# Mutating a minibinder against a DUF559 domain-containing protein

The target was a DUF559 domain-containing protein from Robiginitomaculaceae.

Target sequence: MDRQTKIKLAGKLRRTQSNAEAIFWREVRGRLLAGFKFRRQVPIDKYIADFVCESIKLIVELDGHQHADAEKADMARTDVLKSKGYHVIRFWNHEVYDNLDGVIAEVLRVLEVASNREI

Starting binder sequence: LEELFRAIARQVERSTVAEAEAIEDLYDDLDHRLDELAAAEGESPELRELKAFVARVGRFIAERLRREERRQQ

This is the structural model for those sequences.
């Protein structure tokens, strides 16, 4: 994919503004959240993590799916990610829509606690 | 590096949202690659300064993008 096509696609996705992942990314991209570096859609083992802060090995996952069948898969996914050294926190998509400030405050709390241990 | 930052900031302020998003993506990738380089080879004073500059540019663009999206809503 050439650079111009990539630019056009990125702008188009941003303009739809249709999902919790885009909303969350807006708050953490560019080190906006206390200077911590987040990446999105990060491959770890056989999974794609929604958001990763590698410096403290934090994964943030957003979830909008019905969960009766998904709970078992979520536990297996979390166990694998924890075995790779990551701490995983999850939020429902509706929390991002309805209480973004609370979501961000909790992420920041986790980041600050982890950062203090590593100092 | 301050004059370079100011030049970049002026260019970003004149850019469209789509252009600013593309520029932020480039700095985001560079930020990540500089972290990988520091982990692999150690962090010289020069690398530390470059990382700080790249992070500063990325944050400036991201703040502008967030401001513009609020204005469009």
């Amino acid at each position: 994919m050439d650079r111009q096509t990539k630019i056009k696609l990125a702008g188009k996705l941003r303009r739809t503004q249709s999902n919790a992942e885009a909303i969350f990314w807006r708050e953490v991209r560019g080190r906006l959240l206390a200077g911590f570096k987040f990446r999105r859609q990060v491959p770890i083992d056989k999974y794609i993590a929604d958001f990763v802060c590698e410096s403290i090995k934090l994964i943030v996952e957003l979830d909008g799916h019905q969960h009766a069948d998904a709970e078992k898969a979520d536990m297996a996914r979390t166990d694998v990610l924890k075995s790779k050294g990551y701490h995983v926190i999850r939020f429902w998509n509706h929390e991002v829509y309805d209480n973004l400030d609370g979501v961000i405050a909790e992420v920041l709390r986790v980041l600050e606690v982890a950062s203090n241990r590593e100092i | 590096l301050e004059e370079l930052f100011r030049a970049i900031a002026r260019q970003v302020e004149r850019s469209t949202v789509a252009e600013a998003e593309a520029i932020e993506d480039l700095y985001d990738d560079l930020d990540h690659r500089l972290d990988e380089l520091a982990a692999a080879e150690g962090e010289s004073p020069e690398l530390r300064e470059l990382k700080a500059f790249v992070a500063r540019v990325g944050r400036f663009i991201a703040e502008r993008l967030r401001r513009e999206e609020r204005r469009q809503q």

Nothing was measured at the bench; all structures and effects on binding are a model's predictions.

## Trial 1: D31S

The D31S mutation seemed to hurt predicted binding badly. On binder helix 2, D31 had formed a salt bridge with target R31 and rested against target K37. Serine probably lacked the charge to hold these basic neighbors, and the variant could not be placed reliably. The starting design remained the incumbent, the best so far.

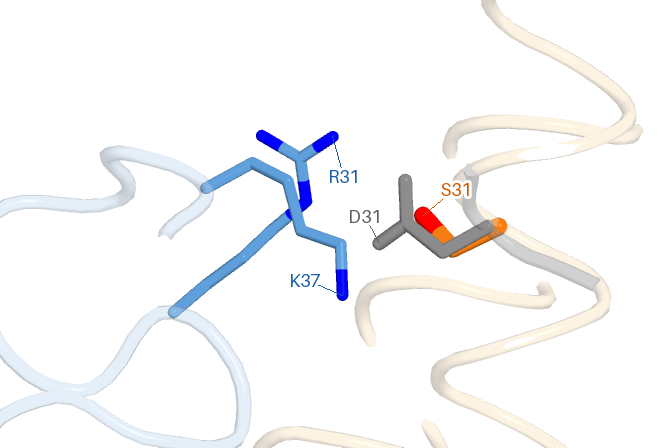
D31S overlaid on the earlier pose, with the old side chain gray, the new one orange, and target R31 and K37 blue. Dashes in these pictures mark polar contacts in a single prediction; only those that persist from model to model count as bonds in the text.

## Trial 2: L65E

Predicted affinity after L65E stood far below the incumbent's. L65, on helix 3, had lain against target R29, and the variant found no dependable pose. Although glutamate complements arginine's charge, this spot may have needed a nonpolar surface for the arginine's stem.

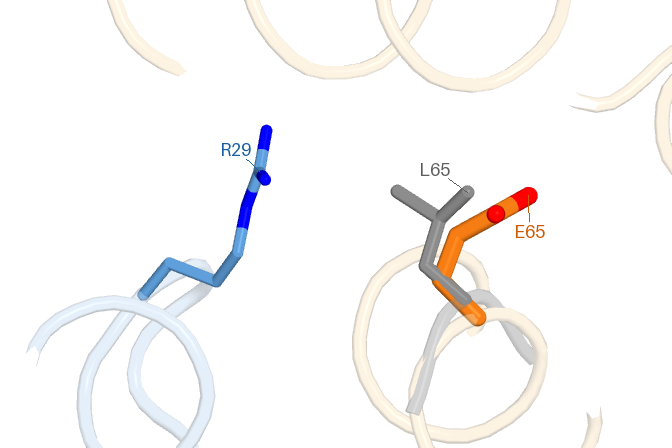
L65E overlaid on the earlier pose, beside target R29.

## Trial 3: G58I

For G58I, the computed result was a loss in binding. G58, on helix 3, had only grazed target G30. A bulky, branched isoleucine may have crowded that loop, though the variant's placement was too uncertain to tell.

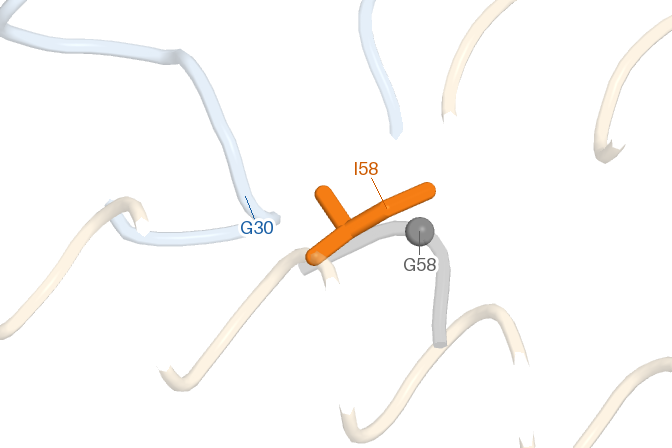
G58I beside target G30.

## Trial 4: E63A

The predicted effect of E63A on binding was strongly unfavorable. E63, on helix 3, had leaned on target L32, and no trustworthy pose emerged with alanine. Truncation removed both a packing surface and a negative charge, and either could have mattered.

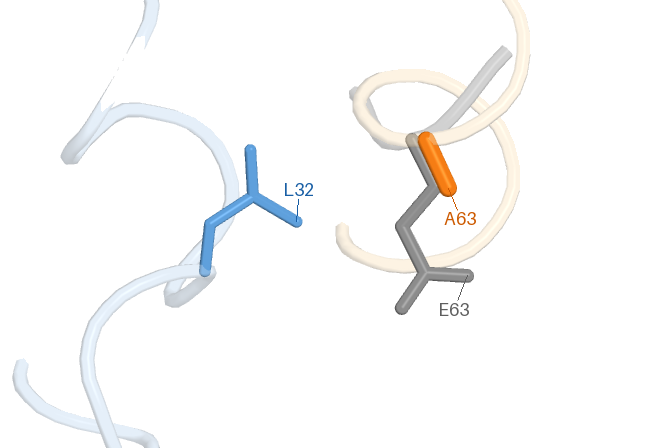
E63A overlaid on the earlier pose, beside target L32.

## Trial 5: D28T

The model said D28T greatly weakened the interface. D28, on helix 2, had held target K37 through a salt bridge and a backbone hydrogen bond. Losing the carboxylate plausibly released this anchor, and the binding mode became uncertain.

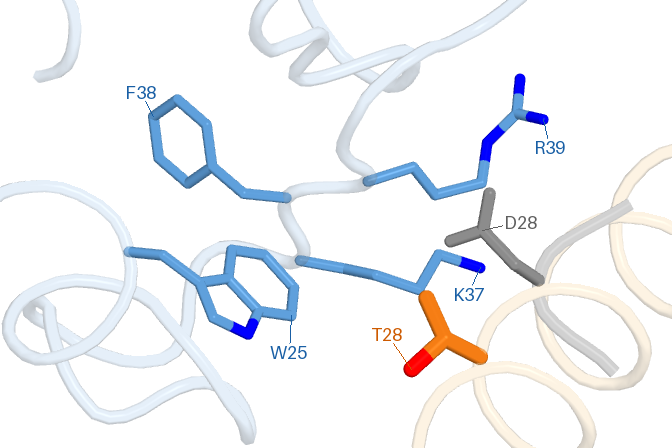
D28T with target W25, K37, F38 and R39.

## Trial 6: D31Y

D31Y appeared to do heavy damage to modelled binding. Tyrosine offered more surface than serine, yet it also left the binder without a settled pose. The common loss, aspartate's charge beside target R31 and K37, was the likely cause.

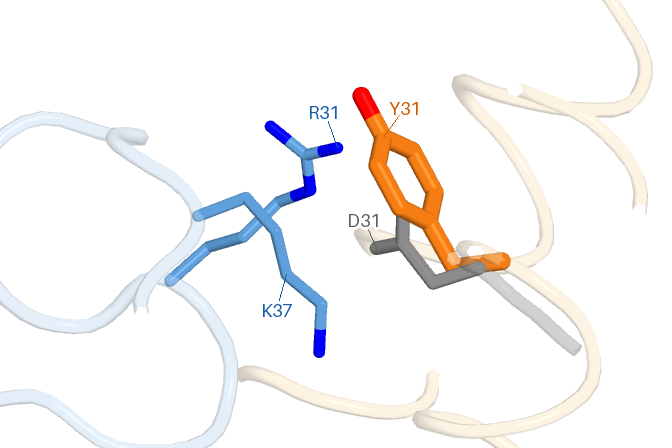
D31Y overlaid on the earlier pose, near target R31 and K37.

## Trial 7: L26R

With L26R, expected affinity fell below the incumbent's. Binder L26, on helix 2, had made no lasting contact with the target, and the variant's pose was unreliable, so contacts did not explain the loss. Arginine may have disturbed the binder's own packing.

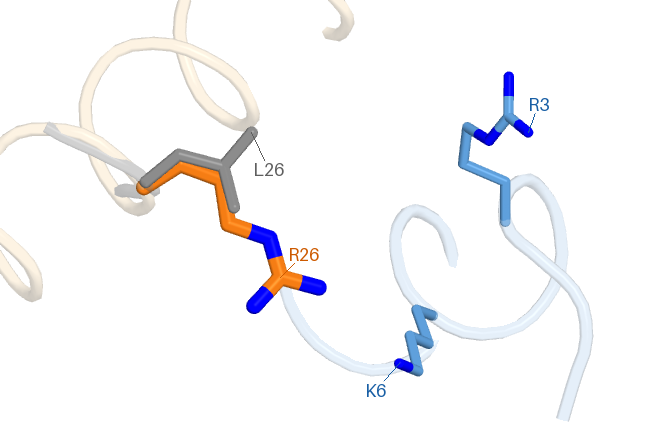
L26R with target R3 and K6.

## Trial 8: E21I

The E21I variant showed a large loss in predicted binding. E21, on helix 2, had only brushed target R29, yet with isoleucine the model could not settle on a complex. Charge attraction acts beyond direct contact, so the acid may have contributed more than its light touch suggested.

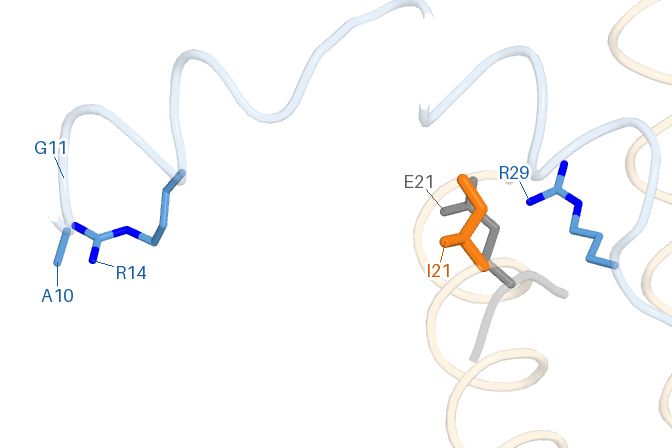
E21I with target A10, G11, R14 and R29.

## Trial 9: A62V

The model's call on A62V was sharply unfavorable. A62, on helix 3, had nestled against target R29 and L32. No credible pose was found with valine, whose extra methyl groups probably overfilled a snug space.

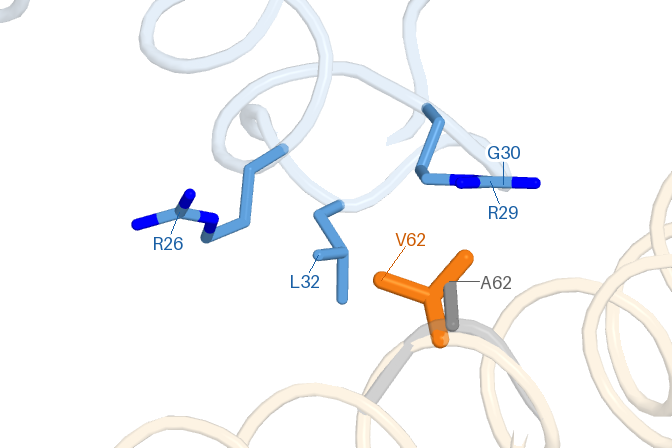
A62V overlaid on the earlier pose, near target R26, R29, G30 and L32.

## Trial 10: E63R

E63R was predicted to weaken the interface, though less than E63A had. Arginine kept the contact with target L32. A long side chain thus seemed useful here, while glutamate's charge presumably suited the arginine-rich surroundings better.

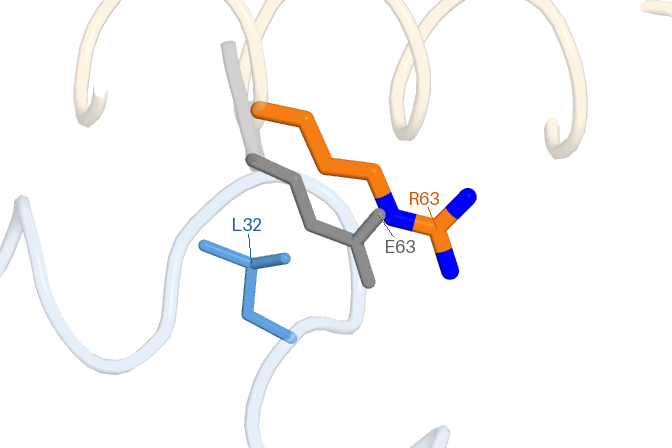
E63R against target L32.

## Trial 11: E24D

E24D seemed to make little difference to computed binding, and the incumbent stayed. On helix 2, E24 had lain along target R29, formed a salt bridge with it and hydrogen-bonded to the backbone of target G30. The shorter aspartate kept only the salt bridge. Meanwhile, binder E21 replaced binder D25 as another partner for R29, suggesting that nearby acids could cover for one another.

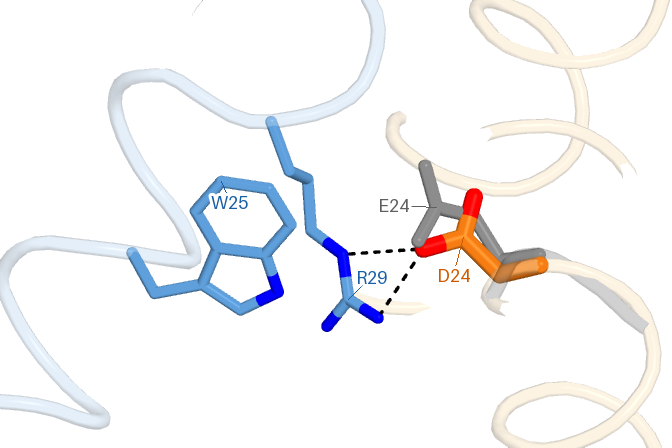
E24D near target W25 and R29, with the old binder overlaid on the new pose.

## Trial 12: E69Y

Predicted affinity after E69Y stood far above the incumbent's, and the mutation was carried forward. E69, on helix 3, had both touched target R26 and formed a salt bridge with it. Tyrosine kept only the packing. An aromatic ring offers arginine a broad face, which may have been worth more than an ion pair competing with water.

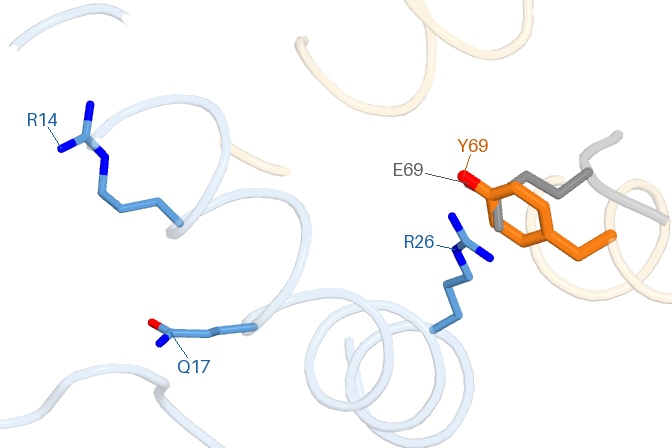
E69Y with target R14, Q17 and R26.

## Trial 13: E24L

Adding E24L gave a gain in predicted binding, and the double mutant became the incumbent. Leucine gave up the salt bridge to target R29 but still lay against it, probably covering its stem. Binder E21 traded a backbone hydrogen bond with R29 for a salt bridge, and binder R70 paired with target D101, while binder D25 lost its bridges to target R29 and R40. As with E24D, a neighboring acid apparently compensated.

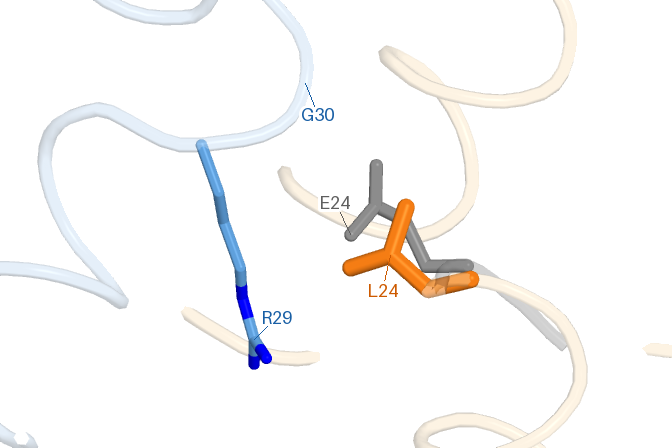
E24L beside target R29 and G30.

## Trial 14: A55E

A55E was judged unfavorable for modelled binding and was dropped. On helix 3, A55 had scarcely reached target R31, whereas glutamate pressed against it and formed a salt bridge. However, binder D28 switched from target K37 to R29, and binder E21 lost R29. New bridges from binder D25 to R29 and binder D35 to K37 apparently did not repay this rearrangement.

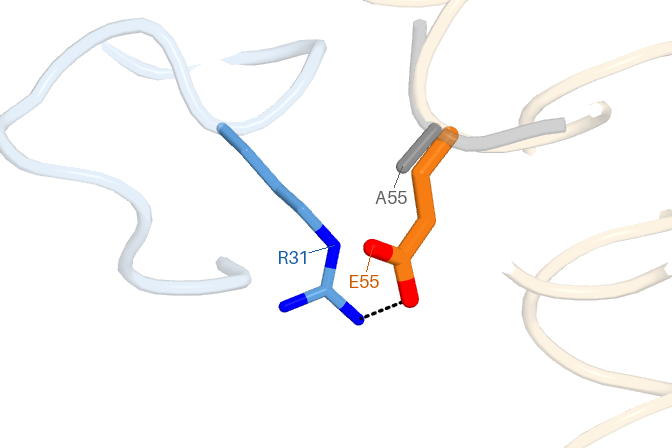
A55E beside target R31.

## Trial 15: G58A

The model said G58A left the interface about as strong as before, so the incumbent stayed. Like glycine, alanine just skimmed target G30. Together with G58I, this suggested room for a methyl group but not a large branched side chain.

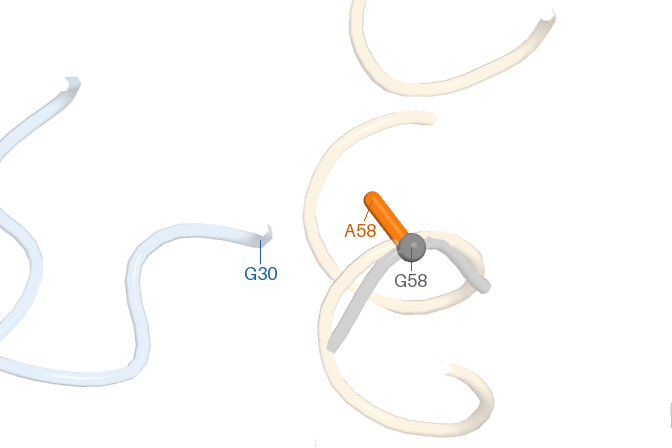
G58A beside target G30.

## Trial 16: D28E

D28E seemed to do almost nothing to predicted binding and was not kept. Like D28, the longer glutamate touched target W25, but it left target K37 for a salt bridge and packing with R29, plus a hydrogen bond to G30's backbone. Binder H32 and D35 took up K37, and binder D25 replaced E21 at R29. Binder D31 slipped off K37, and binder R70 lost target D101. Set beside D28T, this suggested that an acid mattered more than its exact partner.

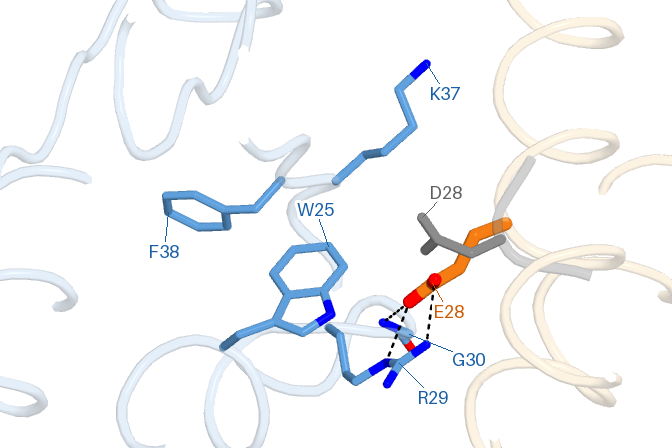
D28E with target W25, R29, G30, K37 and F38.

## Trial 17: R66I

Computed affinity after R66I stood far below the incumbent's. R66, on helix 3, had spanned target E27 and L32 and formed a salt bridge with E27. Isoleucine touched target R26 and E27 but lost both the bridge and L32. Binder D28 also released target K37, which binder D35 picked up, and binder E21 lost target R29. Arginine's reach and charge probably helped seat the whole binder.

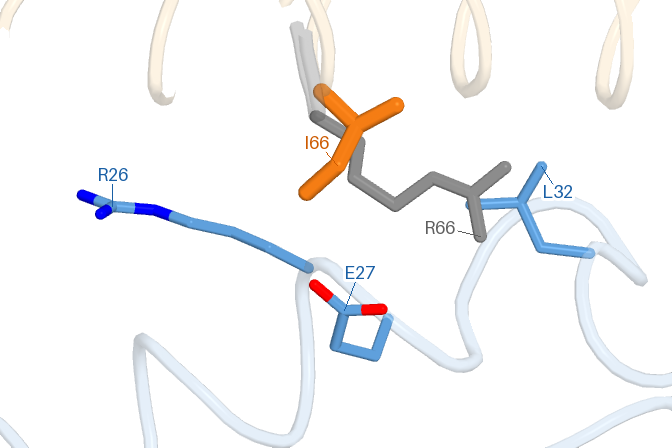
R66I with target R26, E27 and L32.

## Trial 18: D31W

For D31W, the result was a steep loss in predicted binding, with no convincing pose. Tryptophan could not reproduce aspartate's salt bridge to target R31. Small and large neutral replacements had now fared alike, pointing to charge as the likely requirement.

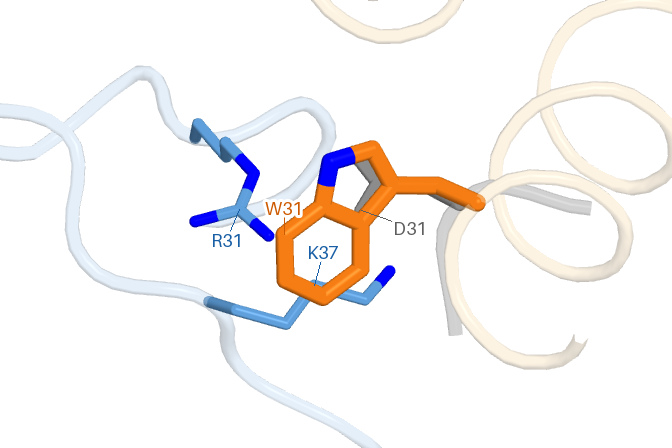
D31W overlaid on the earlier pose, near target R31 and K37.

## The final design

The best design carried E24L and E69Y. It was predicted to bind far better than the start, with a confidently modelled interface.

Final binder sequence: LEELFRAIARQVERSTVAEAEAILDLYDDLDHRLDELAAAEGESPELRELKAFVARVGRFIAERLRREYRRQQ

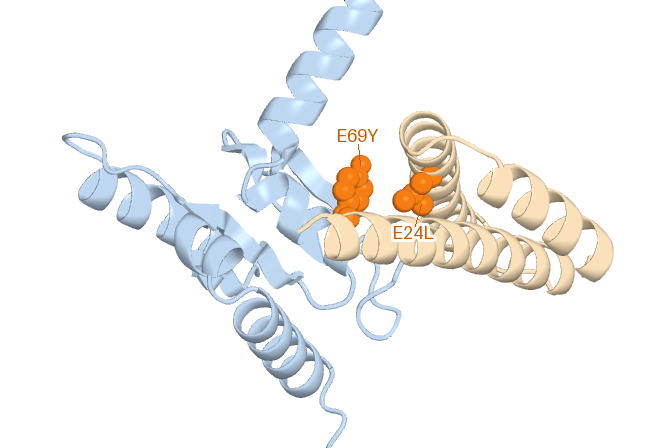
The final complex, with the target pale blue, the binder pale orange, and side chains that differ from the start as orange spheres.

## What this target wants from a binder

The predictions favored acids on helix 2 facing the target's basic loop residues: binder E21 toward R29, aspartate or glutamate at 28 toward K37 or R29, and D31 toward R31. Binder H32 and D35 also engaged target R39 and R31, respectively, but were never mutated.

On helix 3, they favored a small residue at 58, alanine at 62, glutamate at 63 against target L32, and arginine at 66 to reach target E27 and L32. Leucine was preferred to glutamate at 65. Binder R70, also untested, paired with target E27 and D101.

Not every target arginine called for another acid: the predicted gains came from tyrosine at 69 against R26 and leucine at 24 against R29. The predictions argued against removing the acids at 21, 28, 31 or 63, adding branched bulk at 58 or 62, replacing binder L26 with arginine, or adding a salt bridge, as at 55, that unsettles existing ones.